# Fitting an antibody to a Blastocystis ferredoxin-type domain

A protein surface that mixes hydrophobic side chains with charges and exposed backbone poses a double problem: a binder must cover the greasy parts without leaving buried polar groups unpartnered. Here such a site, made of loops and a short helical stretch, belonged to the 2Fe-2S ferredoxin-type domain-containing protein of Blastocystis hominis. The binder was an antibody Fv.

Target sequence: MAFLLRSVPLLTKRTCYSVFTRQFGVEFKLHSVADEDTIDVEADKGLTLLDVCQNEGVDVTAVCGGGGSCGSCNVILPQDLFDALPPAKEQEAELLNTVVFGRKPTSRLACCVKISEKFAGKTIEVPLPL

Starting antibody: VH: EVQLVESGGGVVQPGRSLRLSCAASGFTFSDYLMHWVRQAPGKGPEWVAVIRGEGRNSHSADSVKGRFTISRDNSFNTLYLQMNSLGPEDTAVYYCARGGGTIGSGISPFGFDFWGQGTLVTVSS VL: QSVLTQPPSVSGAPGQRVTISCTGSSSNSGKFGLVHWYQQLPGRAPKLLIFDNNKRPSGVPDRFSGSKSGTSASLAITGLQTEDEAYYYCQSKDNDRPALVFGGGTKVTVL

The two are predicted to dock like this:
């Protein structure tokens, strides 16, 4: 039953441990200004932060389909996480400086940020999307 | 052709309210950011507020936050500004202005490519 | 409240070149987004003249041009004509706050 729990022929289980177990997602928080709410999320490494927002139903604008070309998916990172990530590449930095409304010093485009263990326990602010 | 026509201006006493309207035509209204911009006599323009095309999200300038509310009705192609607790510093011509669209509009999101002719609001005792 | 500074006036004789500067305030890091320029004739609404730093809308003569470098932007008018006498405003987004901002305006006088 690829239906959802636990099984597989079962086994799956088993398997076999880290080789046969699923990787655990990284746990962190999203604070949505639009919803006035903070939610706990668990996300697999390698997803973009935009993917996580969309999967959780957090209102974020992504009019360009997440390709990093429109500047609509601004998020605000805590300073320690911002400093720990690779800096924004030239195209992202240009959008942040020219077209993003409500930019803050630790802003990044959610489509350009990939989930890693550095996110564990952090709270990401998702401002009103414009 | 793009047209923006403001209405609802007038003379009011301090502390009172007014509601401005802007009728839009000649473009797909719901595709565009819309703004209010005001200009006090003898002064340059001042941005007042912006609202996203689908109407869910908006932001007002600090000088009017908590007193002015921008809104839109996309079924009637109309932009609104509700102005409460008016004071003499709010005396200005109020312009409806079109911002950037979501697809291929030419101007980037936070410029104003079309302006109405404005409606005058005077707050005096 | 303006974070964009313009000279209050510039003047030139017909046929000459004038420039209008638009400079970000150092108290706001001096950074701002794409710059737009508006011409305002007396008694009229502002009209878009230059957008996205250096692009001209259809119908604007090529004697109007714009540029941006660092924390400063410039509007140039070449071949100055008497009908160019107007107020000119630069406008951008604030790079550090959720605000759109105009310069204080520059009156162009044709001598």
């Amino acid at each position: 039953m690829a239906f959802l729990l636990r099984s597989v022929p079962l086994l799956t289980k088993r398997t076999c441990y880290s080789v046969f177990t699923r990787q655990f997602g990284v746990e962190f928080k999203l604070h949505s200004v639009a919803d006035e709410d903070t939610i706990d999320v668990e996300a697999d490494k390698g997803l973009t932060l935009l993917d996580v927002c969309q999967n959780e139903g957090v209102d974020v604008t992504a009019v360009c389909g997440g390709g990093g070309s429109c500047g609509s998916c601004n998020v605000i990172l805590p300073q320690d996480l911002f400093d720990a990530l690779p800096p924004a590449k030239e195209q992202e930095a240009e959008l942040l400086n020219t077209v993003v409304f409500g930019r803050k010093p630790t802003s990044r485009l959610a489509c350009c940020v990939k989930i890693s263990e550095k996110f564990a326990g952090k709270t990401i602010e998702v401002p009103l999307p414009l | 052709e793009v047209q923006l026509v403001e209405s609802g201006g007038g003379v009011v006493q301090p502390g009172r309210s007014l509601r401005l309207s802007c009728a839009a035509s000649g473009f797909t209204f719901s595709d565009y950011l819309m703004h209010w911009v005001r200009q006090a006599p003898g002064k340059g323009p001042e941005w007042v507020a912006v609202i996203r095309g689908e109407g869910r999200n908006s932001h007002s300038a600090d000088s009017v936050k908590g007193r002015f509310t921008i809104s839109r009705d996309n079924s009637f192609n109309t932009l609104y500004l509700q102005m409460n607790s008016l004071g003499p510093e709010d005396t200005a011509v109020y312009y409806c202005a079109r911002g950037g669209g979501t697809i291929g509009s030419g101007i980037s999101p936070f410029g104003f490519d079309f302006w109405g002719q404005g409606t005058l609001v005077t707050v005096s005792s | 409240q303006s974070v964009l500074t313009q000279p209050p006036s510039v003047s030139g004789a017909p046929g000459q070149r004038v420039t209008i500067s638009c400079t970000g305030s150092s108290s706001n890091s001096g950074k701002f987004g794409l710059v737009h320029w508006y011409q305002q004739l007396p008694g009229r609404a502002p009209k878009l003249l230059i957008f996205d730093n250096n692009k001209r809308p259809s119908g604007v003569p090529d004697r109007f041009s714009g540029s941006k470098s660092g924390t400063s932007a410039s509007l140039a008018i070449t071949g100055l004509q008497t009908e160019d006498e107007a107020y000119y405003y630069c406008q951008s987004k604030d790079n550090d706050r959720p605000a759109l901002v105009f310069g204080g305006g520059t009156k162009v006088t044709v001598l």

All structures and outcomes below came from computational prediction, not measurement, and real binding may differ. Antibody residues are labelled heavy or light and numbered sequentially along each chain. Each variant was made from, and compared with, the parent sequence, meaning the best design up to that point.

## Heavy V50P

Introduced into the parent sequence, heavy V50P produced a loss in predicted binding and was dropped. Heavy Val50, in CDR-H2, had only grazed target Leu130, yet the variant could not be placed reliably on the target. Proline removes a backbone hydrogen-bond donor and restricts the chain, so it may have distorted the base of the loop.

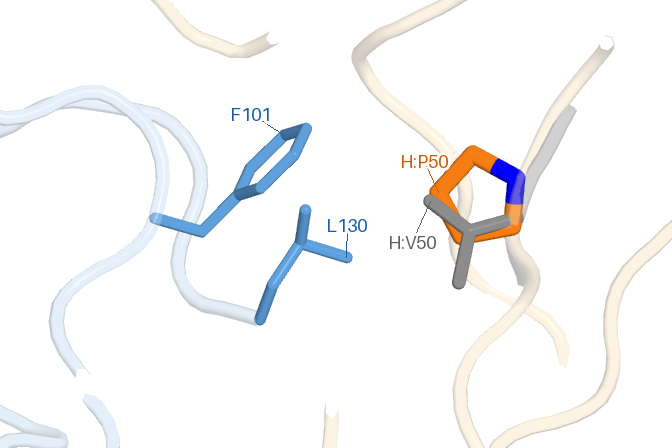
Heavy V50P laid onto the parent's pose, with the old side chain gray, the new one orange, and target Phe101 and Leu130 blue. Dashes in these pictures mark polar contacts in a single prediction; some don't hold up in repeat predictions, and the text doesn't count them.

## Heavy F110P + light L100Q

Predicted affinity for heavy F110P + light L100Q was severely compromised, and neither mutation was kept. Heavy Phe110 in CDR-H3 and light Leu100 in CDR-L3 had both rested against target Phe101. No dependable complex emerged for the variant. Losing two hydrophobic partners of one ring was a plausible cause, although their contributions could not be separated.

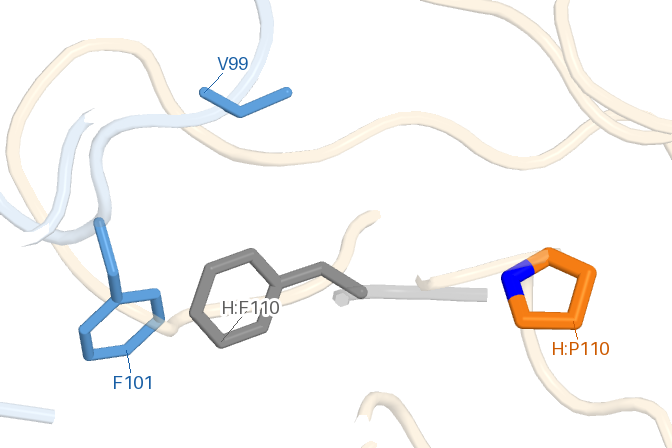
Heavy F110P laid onto the parent's pose, with target Val99 and Phe101.

## Heavy R52W

Heavy R52W was modelled as affinity-reducing and set aside. In CDR-H2, heavy Arg52 had formed a salt bridge with target Asp59, hydrogen-bonded to target Thr61 and lain against target Pro129 and Leu130. Tryptophan offers surface for packing but lacks arginine's charge and flexible reach. That may explain the loss, though the variant's binding geometry was uncertain.

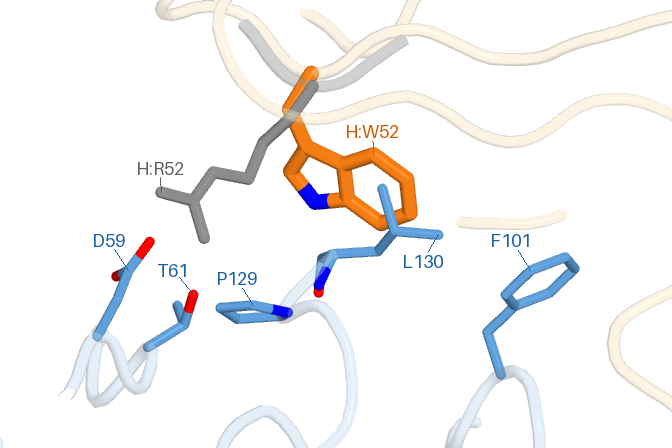
Heavy R52W laid onto the parent's pose, with target Asp59, Thr61, Phe101, Pro129 and Leu130.

## Heavy H59F + light P98V

Together, heavy H59F + light P98V weakened predicted binding, so the parent sequence stood. Heavy His59 in CDR-H2 and light Pro98 in CDR-L3 had both bordered target Phe101. Greasier residues might seem suited to an aromatic neighbour, but these also changed shape and backbone freedom. Without a trustworthy model of the complex, the cause remained open, and neither mutation could be singled out.

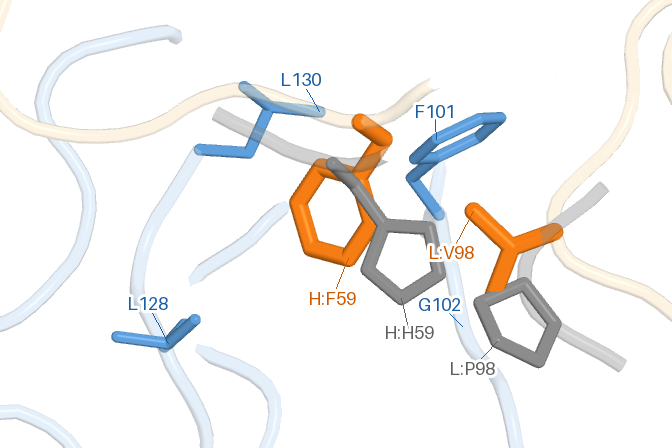
Heavy H59F + light P98V, with target Phe101, Gly102, Leu128 and Leu130.

## Heavy F110N

Expected affinity for heavy F110N fell sharply, and the variant was discarded. The contact between heavy Phe110 and target Phe101 gave way to a complex too uncertain to interpret. This time the position changed alone. Since both variants lacking its ring fared very poorly, a large nonpolar side chain was probably needed here.

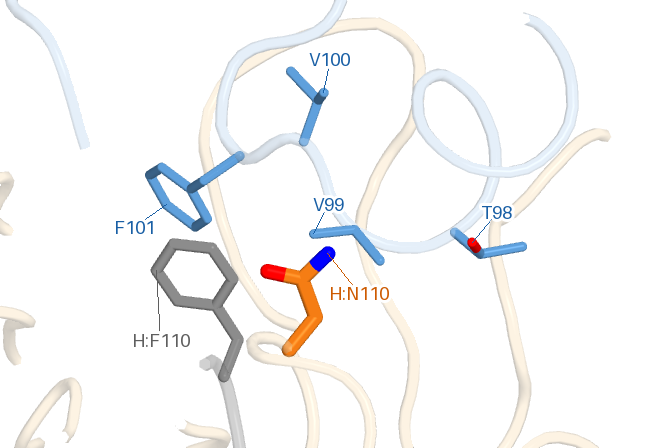
Heavy F110N, with target Thr98, Val99, Val100 and Phe101.

## Heavy N57Q

Heavy N57Q was predicted to reduce affinity and was not retained. Heavy Asn57, in CDR-H2, had leaned on target Pro129 and hydrogen-bonded to its backbone. Glutamine carries the same amide one carbon farther out, perhaps too far for this spot, but no reliable arrangement was obtained to check that idea.

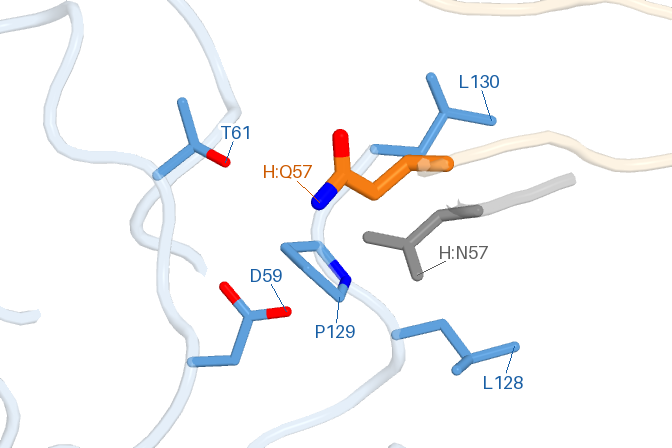
Heavy N57Q, with target Asp59, Thr61, Leu128, Pro129 and Leu130.

## Heavy S105P + light G30V

Introduced together, heavy S105P + light G30V produced a gain in predicted binding, and this variant became the parent sequence. Neither position, in CDR-H3 and CDR-L1 respectively, touched the target consistently before or after.

The contact changes lay elsewhere. Heavy Val50 now met target Phe101, light Phe32 met target Asn97, and light Pro98 met target Gly102. Packing was lost between heavy Arg52 and target Pro129, and between light Lys93 and target Val99. Both mutations limit backbone freedom and may have settled their loops, but neither could be credited individually.

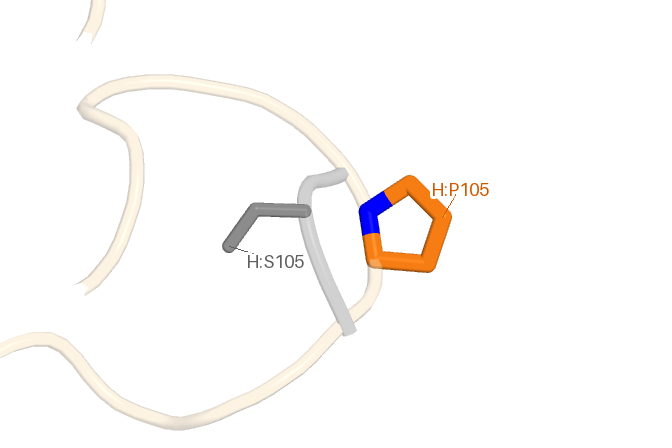
Heavy S105P, with the old binder laid onto the new pose and no target residue near enough to draw.

## Light P98I

Computed affinity for light P98I was compromised, so proline stayed. Isoleucine reached the same target residues, Phe101 and Gly102. However, heavy Val50 lost its packing with target Phe101, light Lys93 its packing with target Val100, and light Asn95 a hydrogen bond to target Asn97. Proline may have held CDR-L3 in a shape that branched residues could not, which would also fit the earlier variant carrying valine here.

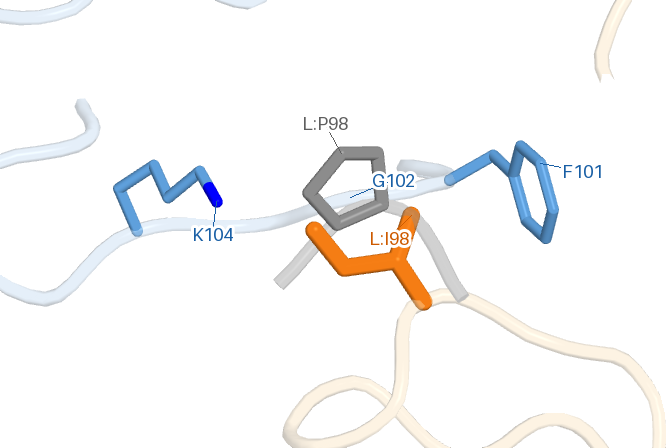
Light P98I, with target Phe101, Gly102 and Lys104.

## Light D96E

Light D96E was modelled as affinity-enhancing and carried forward. Light Asp96, in CDR-L3, had formed a salt bridge with target Arg103, whereas the longer glutamate only brushed target Arg103 and Lys104.

Across the interface, heavy Arg52 and His59 gained hydrogen bonds to the backbone of target Leu130 and Leu128 respectively. Heavy Asn57 traded its bond to target Pro129 for packing against target Leu130. Heavy Pro109 eased away from target Val99, and light Asn95 lost a hydrogen bond to target Asn97. A better hold on the target's C-terminal tail may have outweighed these losses, since exposed salt bridges often contribute little.

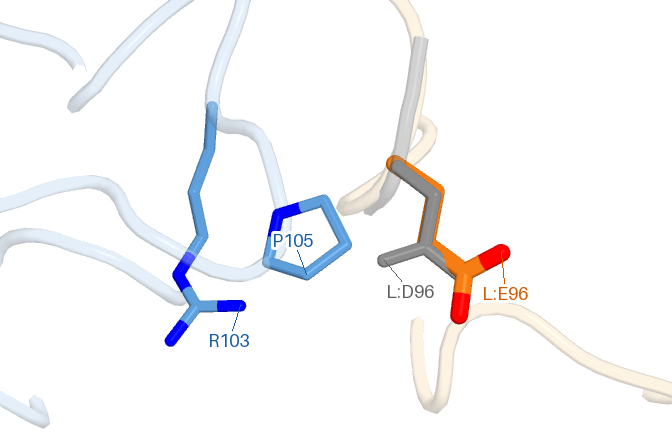
Light D96E, with target Arg103 and Pro105.

## Light F32T

Placed in the parent sequence, light F32T produced a large loss in predicted binding and was rejected. This CDR-L1 position touched target Asn97 with either side chain, so the local contacts explained little. Farther away, the three tail contacts gained with light D96E disappeared, while heavy Asn57 recovered its bond to target Pro129 and heavy Pro109 returned to target Val99. The bulky ring may have helped set the orientation of the whole antibody.

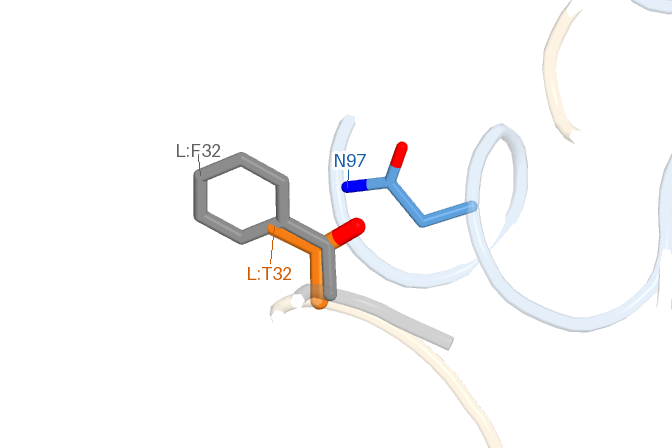
Light F32T, with target Asn97.

## Heavy G100L

Predicted affinity for heavy G100L improved, and the mutation joined the parent sequence. Neither glycine nor leucine at this CDR-H3 position made lasting contact with the target. Light Lys93, however, regained its packing against target Val99, and the backbone of light Asn95 hydrogen-bonded to target Arg103. Leucine possibly braced the loops from within the antibody.

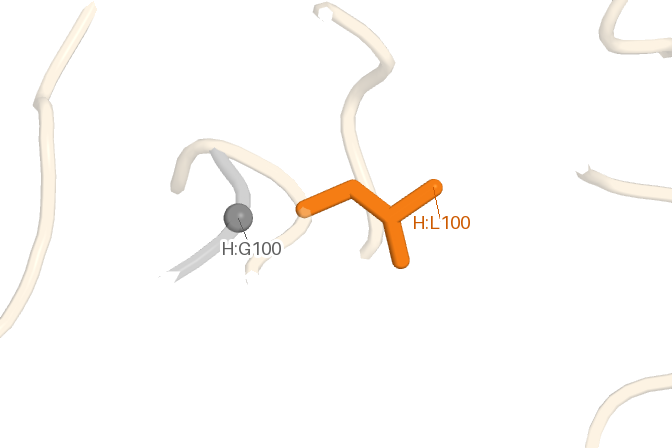
Heavy G100L, with no target residue near enough to draw.

## Heavy S108R

Heavy S108R was computed to be affinity-reducing and was left out. Heavy Ser108, in CDR-H3, had skimmed target Thr98 and Val99, and arginine added only a glancing contact with target Leu130. Bringing a charge toward this largely nonpolar patch, with no salt bridge in return, probably carried a desolvation cost.

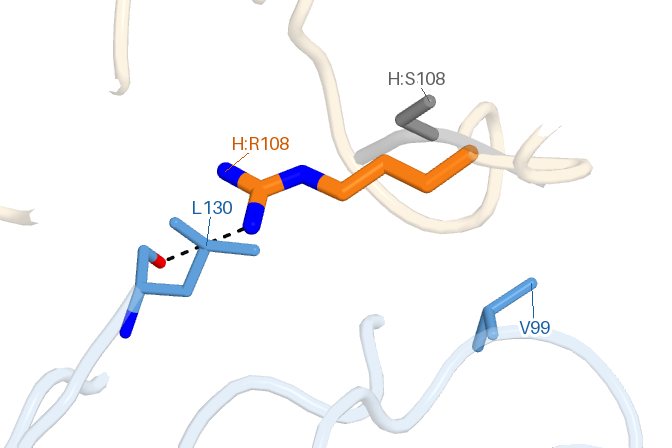
Heavy S108R, with target Val99 and Leu130.

## Heavy P109G + light N95W

Added to the parent sequence, heavy P109G + light N95W lowered predicted binding, and both were abandoned. In CDR-H3, glycine made the same faint contacts with target Thr98 and Val99 as proline had. In CDR-L3, tryptophan still lay against target Asn97 and Arg103 but lacked the hydrogen bonds that light Asn95 had made to both.

Light Lys93 also lost its bond to the backbone of target Leu96. New bonds from heavy Asn57 to target Thr61 and from the light Glu96 backbone to target Lys104 apparently did not compensate. A looser loop, the lost bonds or both could have been responsible.

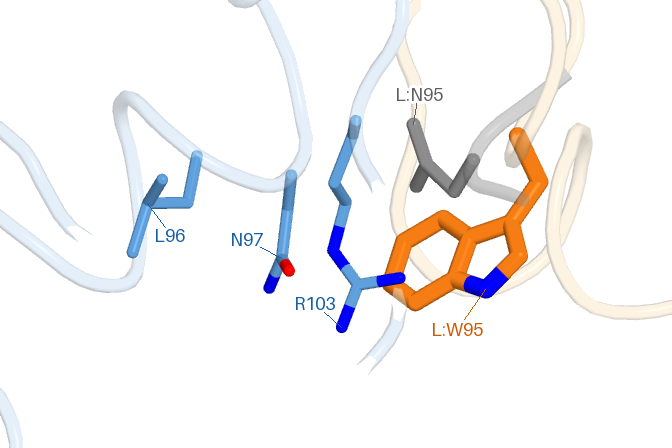
Light N95W, with target Leu96, Asn97 and Arg103.

## Heavy I107R

Modelled affinity for heavy I107R was compromised, and isoleucine remained. Heavy Ile107, in CDR-H3, had nestled against target Cys70 and Val99, while arginine scarcely reached the valine. Heavy Leu33 gained contact with target Leu130, but heavy His59 lost its bond to target Leu128 and light Lys93 its packing with target Val99. A charged side chain seemed poorly matched to this hydrophobic spot.

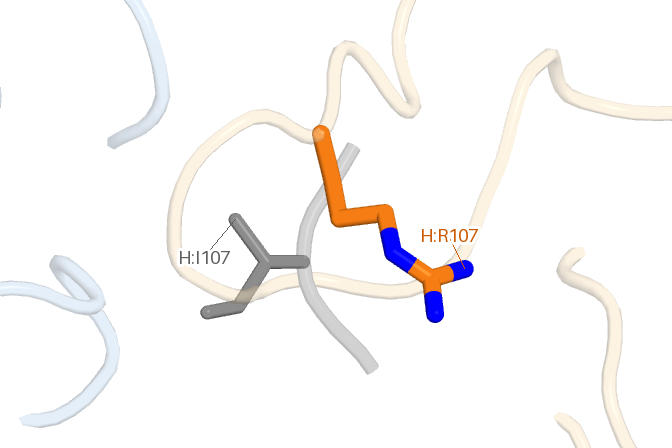
Heavy I107R, with the old binder laid onto the new pose and no target residue near enough to draw.

## The resulting design

The best design overall carried heavy G100L + heavy S105P + light G30V + light D96E. It was predicted to bind far better than the starting antibody, and its interface was modelled with confidence.

Final antibody: VH: EVQLVESGGGVVQPGRSLRLSCAASGFTFSDYLMHWVRQAPGKGPEWVAVIRGEGRNSHSADSVKGRFTISRDNSFNTLYLQMNSLGPEDTAVYYCARGLGTIGPGISPFGFDFWGQGTLVTVSS VL: QSVLTQPPSVSGAPGQRVTISCTGSSSNSVKFGLVHWYQQLPGRAPKLLIFDNNKRPSGVPDRFSGSKSGTSASLAITGLQTEDEAYYYCQSKDNERPALVFGGGTKVTVL

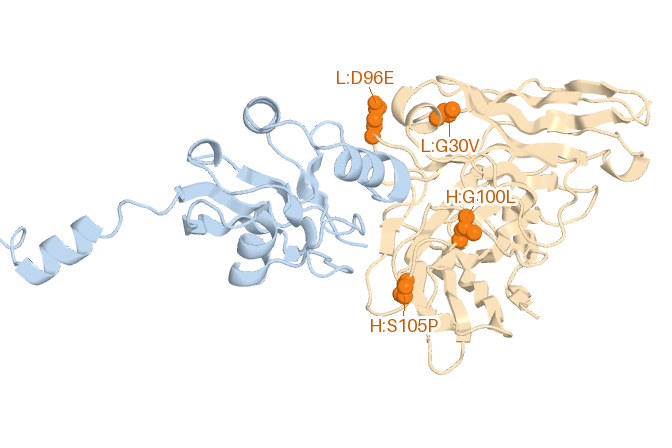
The whole final complex, with the target pale blue, the binder pale orange and the side chains that differ from the start as orange spheres.

## What this target wants from a binder

The predictions favored a largely hydrophobic enclosure for target Phe101, built from heavy Trp47, Val50, His59 and Phe110 with light Pro98 and Leu100. Single mutations supported keeping the aromatic ring of heavy Phe110 and the rigidity of light Pro98. Beyond that pocket, they supported aromatic light Phe32 against target Asn97 and aliphatic heavy Ile107 against target Cys70 and Val99.

Around this core, the favored design used polar side chains that could also pack. Heavy Arg52 hydrogen-bonded to target Thr61, while heavy Asn57 and His59 held the target's tail. Light Lys93 and Asn95 bonded to the target's backbone in and beside the helix.

The predicted gains came from the margins, through more constrained loop residues away from the target and a longer acidic side chain at light position 96. The predictions argued against shrinking either of the two phenylalanines, placing arginine near target Val99, putting proline at heavy position 50, or enlarging heavy Arg52 or Asn57.